# Substitutions in an antibody Fv against a Cyanophyceae coiled coil domain-containing protein

Target, a coiled coil domain-containing protein from Cyanophyceae (residues unprefixed): MMSTQTSMTSQIKQKSVEQKQAYEAKVKAQFEQLNAQIDELKAKAKQAKAEAAVKYESALEELYARRDATQLKLEELQQAGEDAWMELQSGFEKAWNELAQSFDNALKKLQ

Starting Fv (heavy chain H: and light chain L:, each numbered sequentially): VH: EVQLVESGGGLVQPGGSLRLSCAASGYFSTVLPIHWVRQAPGKGLEWIGGIIPSNGGTIFSPKFKGRFTISADTSKNTAYLQMNSLRAEDTAVYYCARPSLLNPFAYWGQGTLVTVSS VL: DIQMTQSPSSLSASVGDRVTITCRASSSVNSWFLHWYQQKPGKAPKLLIYSANKLQSGVPSRFSGSRSGTDFTLTISSLQPEDFATYYCQQDDDLPTFGQGTKVEIK

Folding the sequences together gives this model.
Amino acid sequence: MMSTQTSMTSQIKQKSVEQKQAYEAKVKAQFEQLNAQIDELKAKAKQAKAEAAVKYESALEELYARRDATQLKLEELQQAGEDAWMELQSGFEKAWNELAQSFDNALKKLQ
Amino acid sequence: EVQLVESGGGLVQPGGSLRLSCAASGYFSTVLPIHWVRQAPGKGLEWIGGIIPSNGGTIFSPKFKGRFTISADTSKNTAYLQMNSLRAEDTAVYYCARPSLLNPFAYWGQGTLVTVSS
Amino acid sequence: DIQMTQSPSSLSASVGDRVTITCRASSSVNSWFLHWYQQKPGKAPKLLIYSANKLQSGVPSRFSGSRSGTDFTLTISSLQPEDFATYYCQQDDDLPTFGQGTKVEIK
């Protein structure tokens, strides 16, 4: 009967690992796609005229800071244990949303 | 609060073309895909494709690749569905939808009706 | 392509009844990528539950989602008059696909 209890505990742990891995894969893919777009925006900003470049530099600094913060949140989530990672989801999602808004604002300034 | 408004629907003859618009009021994410989904009268929902407005990247259901194209204009907060070589079976209400981080169709417009008839 | 099959196609129930709707995938779908929508006649679909069991903001707690094996289930614990609608499941583990829908009629 002890083997049955151990088997149930192992099955619960395996399901939690699968849920974490699927969540991480989904949000990492979204973050990597946004990173690629940030790199493209950086290249476009280098072509800006001098006056616009000052405005773009400030928006890009904000964008890079939020990218670094979001990367840190993703790393914290990835390294969190099975019981802790779900508590980190809201913090990551908030950071990601703020990064996406910062990107949209920077993009509008280049237009 | 984001509102999506589709427009450009109407009556068109078979073989014709039509361009639909999906205009967003308020916040318009350019980094997640804007999707087009249709629903034929009395039928279920069918995903057509989507576009990431910031870079123009598109993905399509295999069924619609080639006849439909999707584009976006970030300065107007608008996505477009260009439909060519229309057929009677393309008669449907066409919705645009935008995602949240975890869900591709978190928010929907009210739809625009396209009728393809002789 | 992953096909989603809903059952039943339609049902009739009384106010206060417990209603269950099942959605089965043709191949494995991770729970994070299974979603439920409500659509009332003449209206656009509305996201109800995302990632199998998470309620969208503003959705009443009488709605819940669960999974057993390859079957995903939407449950309405106590049916209300405003729950008359068609319900769709949808996956995006691969290219997005919807179930064919389940029409809920209130007696």

All structures and effects were computed rather than measured experimentally.

## H:I52Y+H:S54F

The variant bearing H:I52Y+H:S54F was predicted to engage the target far more tightly than the starting design. In CDR-H2, H:Tyr52 lay against Gln33, as isoleucine had. H:Ser54 had hydrogen-bonded to Gln37 and touched Phe103, whereas H:Phe54 reached Gln37, Glu40, Leu41, Lys44, Phe103 and Leu107. The H:Val31 backbone gained a hydrogen bond to Gln37. Covering this partly hydrophobic patch plausibly helped, although neither substitution was tested alone. This variant became the reference.

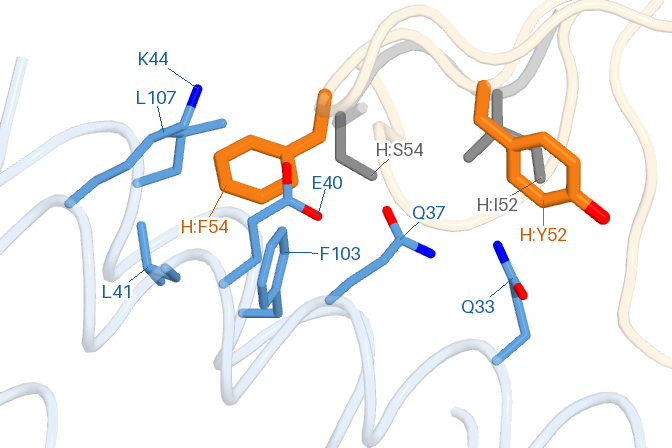
H:I52Y+H:S54F near Gln33, Gln37, Leu41, Phe103 and Leu107, with old side chains gray, new ones orange and target residues blue. Here and below, any dashes link polar atoms that lie close in one sampled model; the text follows the consensus of the predictions, so the two can differ.

## H:L101I+L:N30F

H:L101I+L:N30F left the Fv a much weaker predicted binder. H:Leu101 in CDR-H3 had contacted Val27, Gln30, Glu93 and Trp96, and L:Asn30 in CDR-L1 had touched Ala22. No reliable complex was obtained, so neither the β-branched isoleucine nor the bulky phenylalanine could be singled out. The reference was kept.

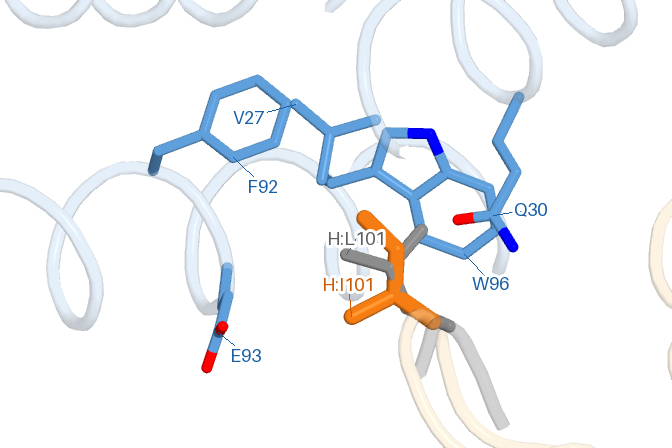
H:L101I with Val27, Gln30, Phe92, Glu93 and Trp96.

## H:L32Q+L:S31D

With H:L32Q+L:S31D, the Fv was expected to bind more strongly. H:Gln32 in CDR-H1 retained leucine's contact with Trp96. L:Ser31 had only grazed Gln19, whereas L:Asp31 rested against it and formed a hydrogen bond. Further hydrogen bonds linked H:Asn55 to Glu40 and the backbones of H:Leu101 and H:Leu102 to Gln30 and Lys26, respectively, while framework H:Thr74 lost its bond to Gln111. The richer polar network may explain the gain. Both substitutions entered the reference.

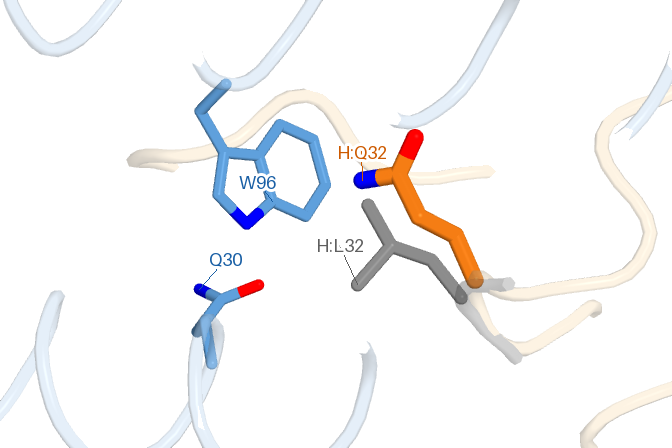
H:L32Q with Gln30 and Trp96.

## H:L101F

The Fv bearing H:L101F engaged the target more tightly than the reference in the prediction. Like leucine, phenylalanine contacted Val27, Phe92, Glu93 and Trp96 and kept the backbone hydrogen bond to Gln30, though it no longer packed against that residue. A backbone bond to Lys26 was lost at H:Leu102 and gained at L:Asp92, and H:Thr30 packed against Asp104. The ring probably fitted the aromatic surface of Phe92 and Trp96 better. H:L101F was carried forward.

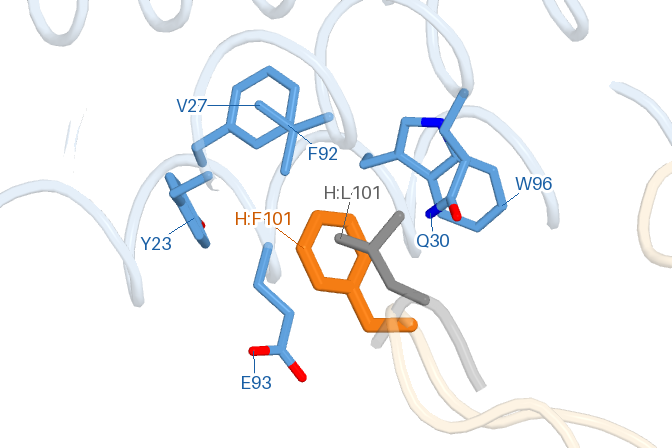
H:L101F with Val27, Gln30, Phe92, Glu93 and Trp96.

## H:F54M+L:N30L

H:F54M+L:N30L made the Fv a far weaker predicted binder, with no dependable docking arrangement. Flexible methionine may have replaced the ring poorly at Leu41, Phe103 and Leu107, but its effect was inseparable from that of leucine beside Ala22. Neither was retained.

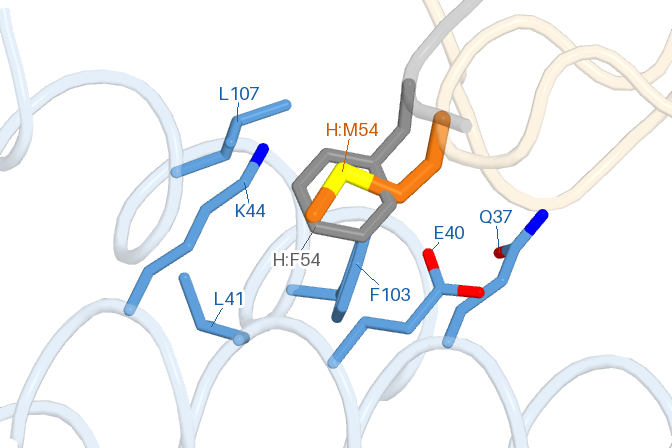
H:F54M with Gln37, Leu41, Phe103 and Leu107.

## H:F54S+H:L102T

After H:F54S+H:L102T, the Fv was expected to bind much less strongly and could not be placed with confidence. Both substitutions put small hydroxyl-bearing residues at hydrophobic contacts, those of H:Phe54 and those of H:Leu102 with Tyr23 and Val27. Lost nonpolar burial was a likely cause, and the reference stood.

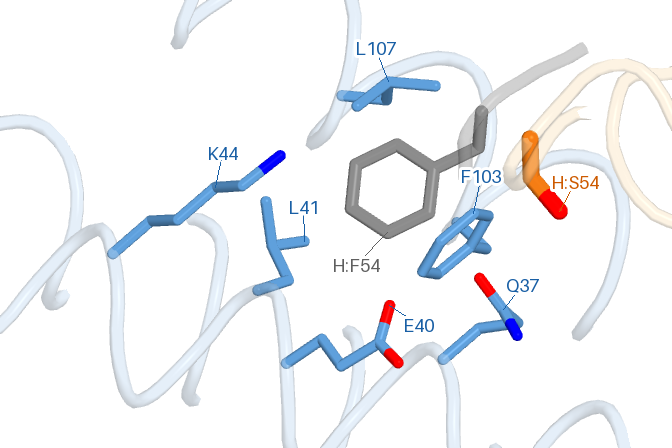
H:F54S with Gln37, Leu41, Phe103 and Leu107.

## H:N55I+H:F101Q

The H:N55I+H:F101Q variant was modelled as engaging the target far less tightly. H:Ile55 touched Gln37 but could not reproduce asparagine's hydrogen bond to Glu40. H:Gln101 kept the Gln30 backbone bond and Glu93 contact but left Val27, Phe92 and Trp96. L:Asp31 packing and a L:Trp32 hydrogen bond were lost at Gln19, while H:Thr74 regained Gln111. Each substitution appeared mismatched to its site in polarity, and both were discarded.

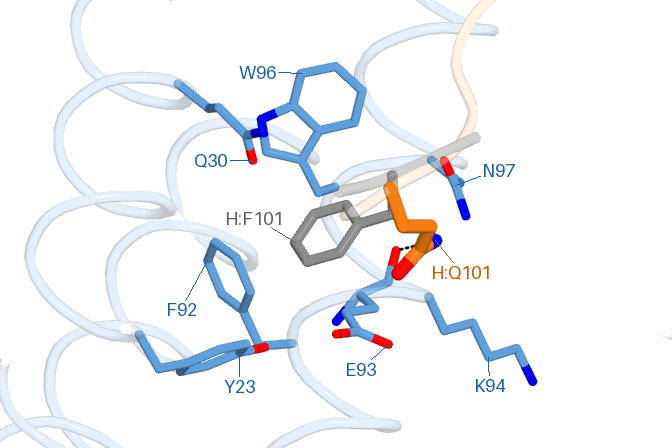
H:F101Q with Gln30, Phe92, Glu93 and Trp96.

## L:D31E

L:D31E left the Fv an about equally good predicted binder. In the reference, L:Asp31 formed a salt bridge with Lys15 and lay against Gln19; the longer glutamate kept only the Gln19 contact. This suggested that the salt bridge contributed little. Aspartate was retained.

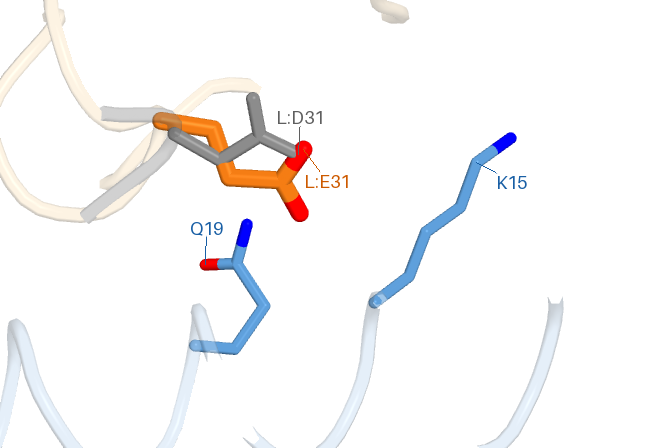
L:D31E with Lys15 and Gln19.

## H:T30V+H:V31L

With H:T30V+H:V31L in CDR-H1, binding was predicted to be much weaker. Lacking threonine's hydroxyl, H:Val30 lost the side-chain hydrogen bond to Asp104, kept the backbone bond, and lay against Phe103 and Leu107. H:Leu31 contacted Leu34, Gln37, Ala100 and Phe103, as valine had, but lost the backbone bond to Gln37. The light chain's hold on Gln19 also loosened. Added hydrophobicity apparently did not offset the missing bonds, and the reference was unchanged.

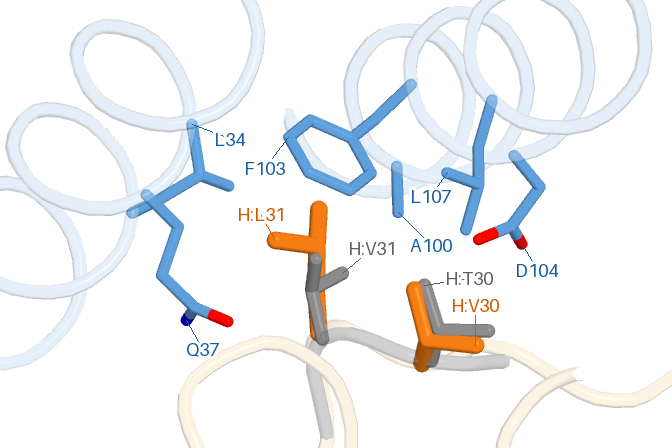
H:T30V+H:V31L with Leu34, Gln37, Ala100, Phe103, Asp104 and Leu107.

## H:F54L+H:F101L

The Fv bearing H:F54L+H:F101L engaged the target far less tightly in the model. H:Leu54 no longer reached Leu107, and H:Leu101 kept similar neighbours but lost the backbone bond to Gln30. H:Tyr27 and H:Thr30 lost their hydrogen bonds to Asp104, suggesting that the rings also helped seat CDR-H1. Both phenylalanines were kept.

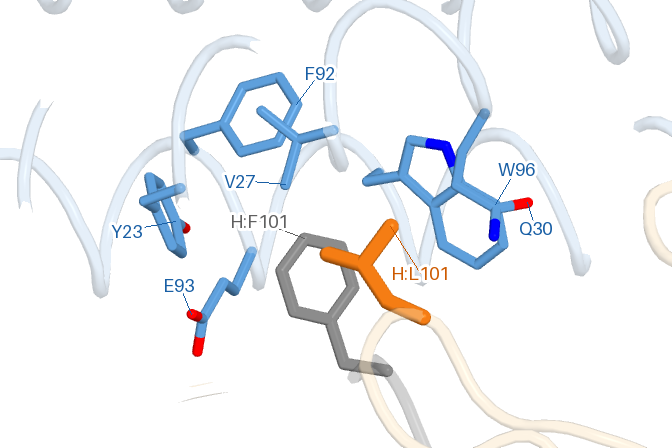
H:F101L with Val27, Gln30, Phe92, Glu93 and Trp96.

## H:F54H+H:F101R

H:F54H+H:F101R produced a much weaker predicted binder with no credible bound structure. Histidine is a smaller, more polar ring, and arginine introduced charge beside Val27, Phe92 and Trp96. Either could have disrupted hydrophobic packing, despite the nearby Glu40 and Glu93. The pair was dropped.

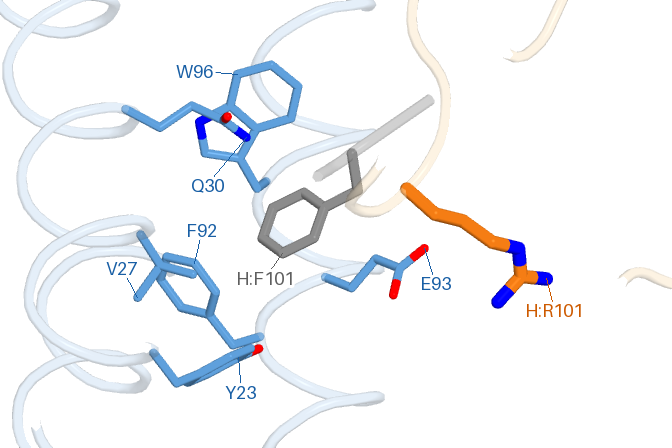
H:F101R, superimposed on the earlier design's pose, with Val27, Phe92, Glu93 and Trp96.

## H:F101Q

Given H:F101Q alone, the Fv was expected to bind less strongly. Glutamine gave up the ring's contacts with Val27, Phe92, Glu93 and Trp96 and the backbone bond to Gln30, merely brushing Asn97. H:Thr30 also stopped packing against Asp104. The result supported a hydrophobic preference at H:101, and phenylalanine remained.

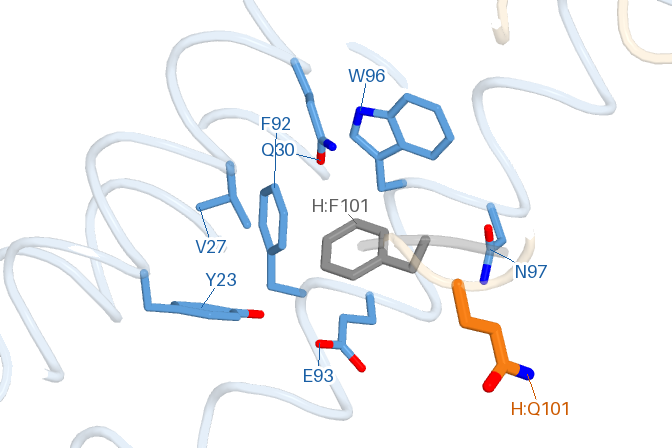
H:F101Q with Val27, Phe92, Trp96 and Asn97.

## H:F54I

The variant bearing H:F54I was predicted to engage the target far less tightly, and its placement was unreliable. This single change indicated that hydrophobicity alone was insufficient at H:54. Short, β-branched isoleucine presumably could not span Leu41, Phe103 and Leu107 as the flat ring did. It was not adopted.

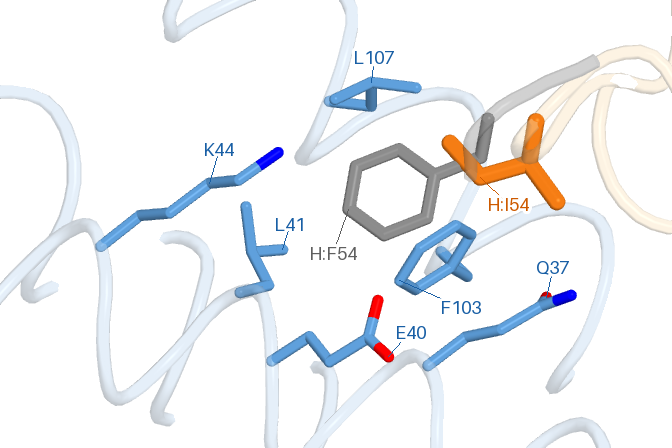
H:F54I with Gln37, Leu41, Phe103 and Leu107.

## L:N30Y

L:N30Y left predicted binding essentially unchanged. Tyrosine extended the Ala22 contact to Glu18 and Gln19, and the L:Asp31 backbone gained a hydrogen bond to Gln19. However, the Lys15 salt bridge was lost, as were hydrogen bonds from H:Asn55 to Glu40 and from L:Trp32 to Gln19. Gains and losses seemed to cancel, and asparagine stayed.

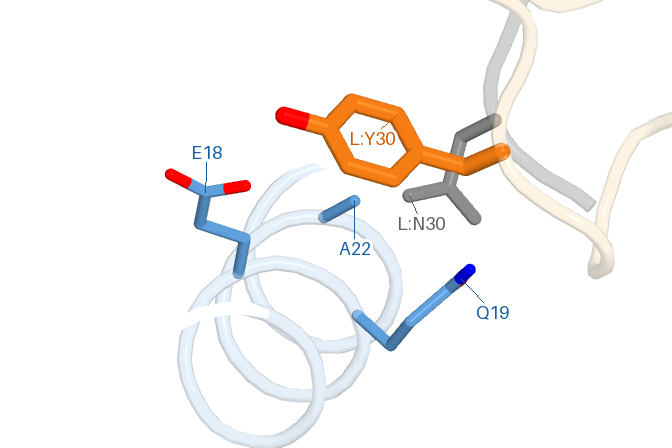
L:N30Y with Glu18, Gln19 and Ala22.

## H:F54S+H:N55D

With H:F54S+H:N55D, the Fv was expected to bind much less strongly, and no trustworthy complex emerged. Serine removed the ring from its patch, while aspartate introduced a negative charge where asparagine had bonded to Glu40. Lost packing and repulsion were both plausible causes. The reference was kept.

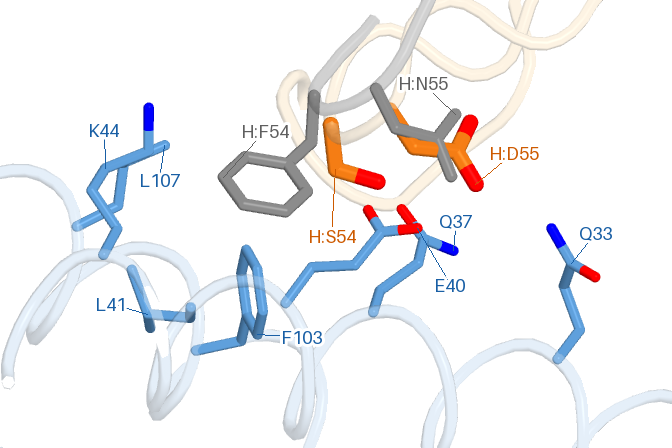
H:F54S+H:N55D, superimposed on the earlier design's pose, with Gln37, Glu40, Leu41 and Phe103.

## L:D92W

The Fv bearing L:D92W was predicted to engage the target about as tightly as the reference. In CDR-L3, tryptophan exchanged the Lys26 salt bridge for packing against the same lysine and preserved the backbone hydrogen bond. The two interactions appeared comparable, and aspartate was retained.

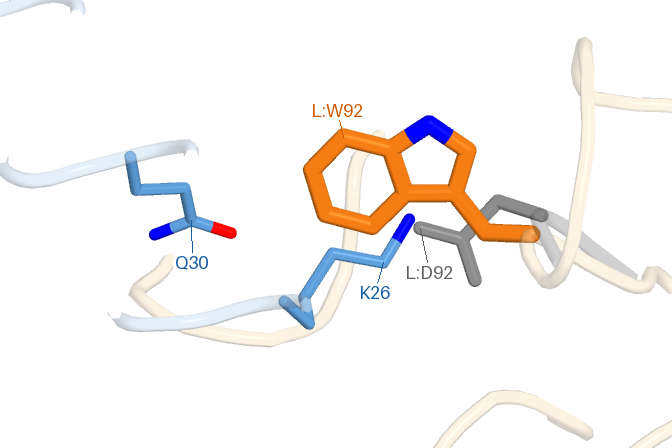
L:D92W with Lys26 and Gln30.

## Final design and target preferences

The best design carried H:L32Q+H:I52Y+H:S54F+H:L101F+L:S31D. Its interface was confidently modelled, and its predicted binding far exceeded that of the starting Fv.

Final sequence: VH: EVQLVESGGGLVQPGGSLRLSCAASGYFSTVQPIHWVRQAPGKGLEWIGGIYPFNGGTIFSPKFKGRFTISADTSKNTAYLQMNSLRAEDTAVYYCARPSFLNPFAYWGQGTLVTVSS VL: DIQMTQSPSSLSASVGDRVTITCRASSSVNDWFLHWYQQKPGKAPKLLIYSANKLQSGVPSRFSGSRSGTDFTLTISSLQPEDFATYYCQQDDDLPTFGQGTKVEIK

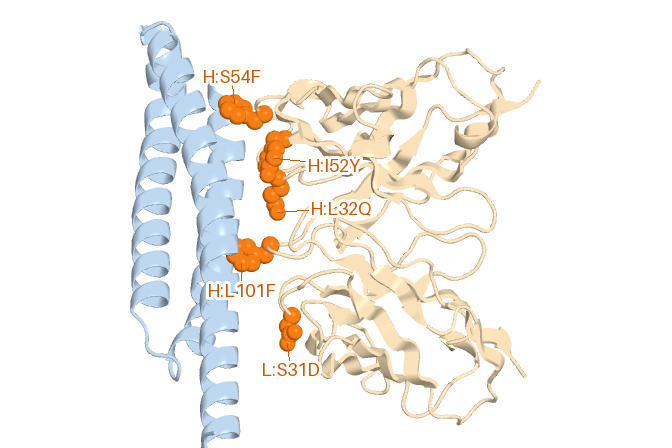
The final complex, with the target pale blue, the binder pale orange and side chains differing from the start as orange spheres.

The predictions favored two aromatic anchors on the helical target: H:Phe54 against Leu41, Phe103 and Leu107, and H:Phe101 against Val27, Phe92 and Trp96. Single substitutions ranked phenylalanine above isoleucine at H:54 and above leucine and glutamine at H:101.

Around these anchors, the favored design placed hydrogen-bonding H:Tyr27 and H:Thr30 at Asp104, compact H:Val31 near Ala100, neutral polar H:Asn55 at Glu40 and hydrophobic H:Leu102 at Tyr23 and Val27. L:Trp32 covered Gln19, Tyr23, Trp85 and Gln89. These preferences were less certain, because the residues were changed only in pairs or not at all. L:30, L:31 and L:92 tolerated tyrosine, glutamate and tryptophan, respectively, without predicted gain.

The predictions argued against aliphatic or polar replacements for either anchor, and against changes that cost the CDR-H1 hydrogen bonds to Asp104 and Gln37.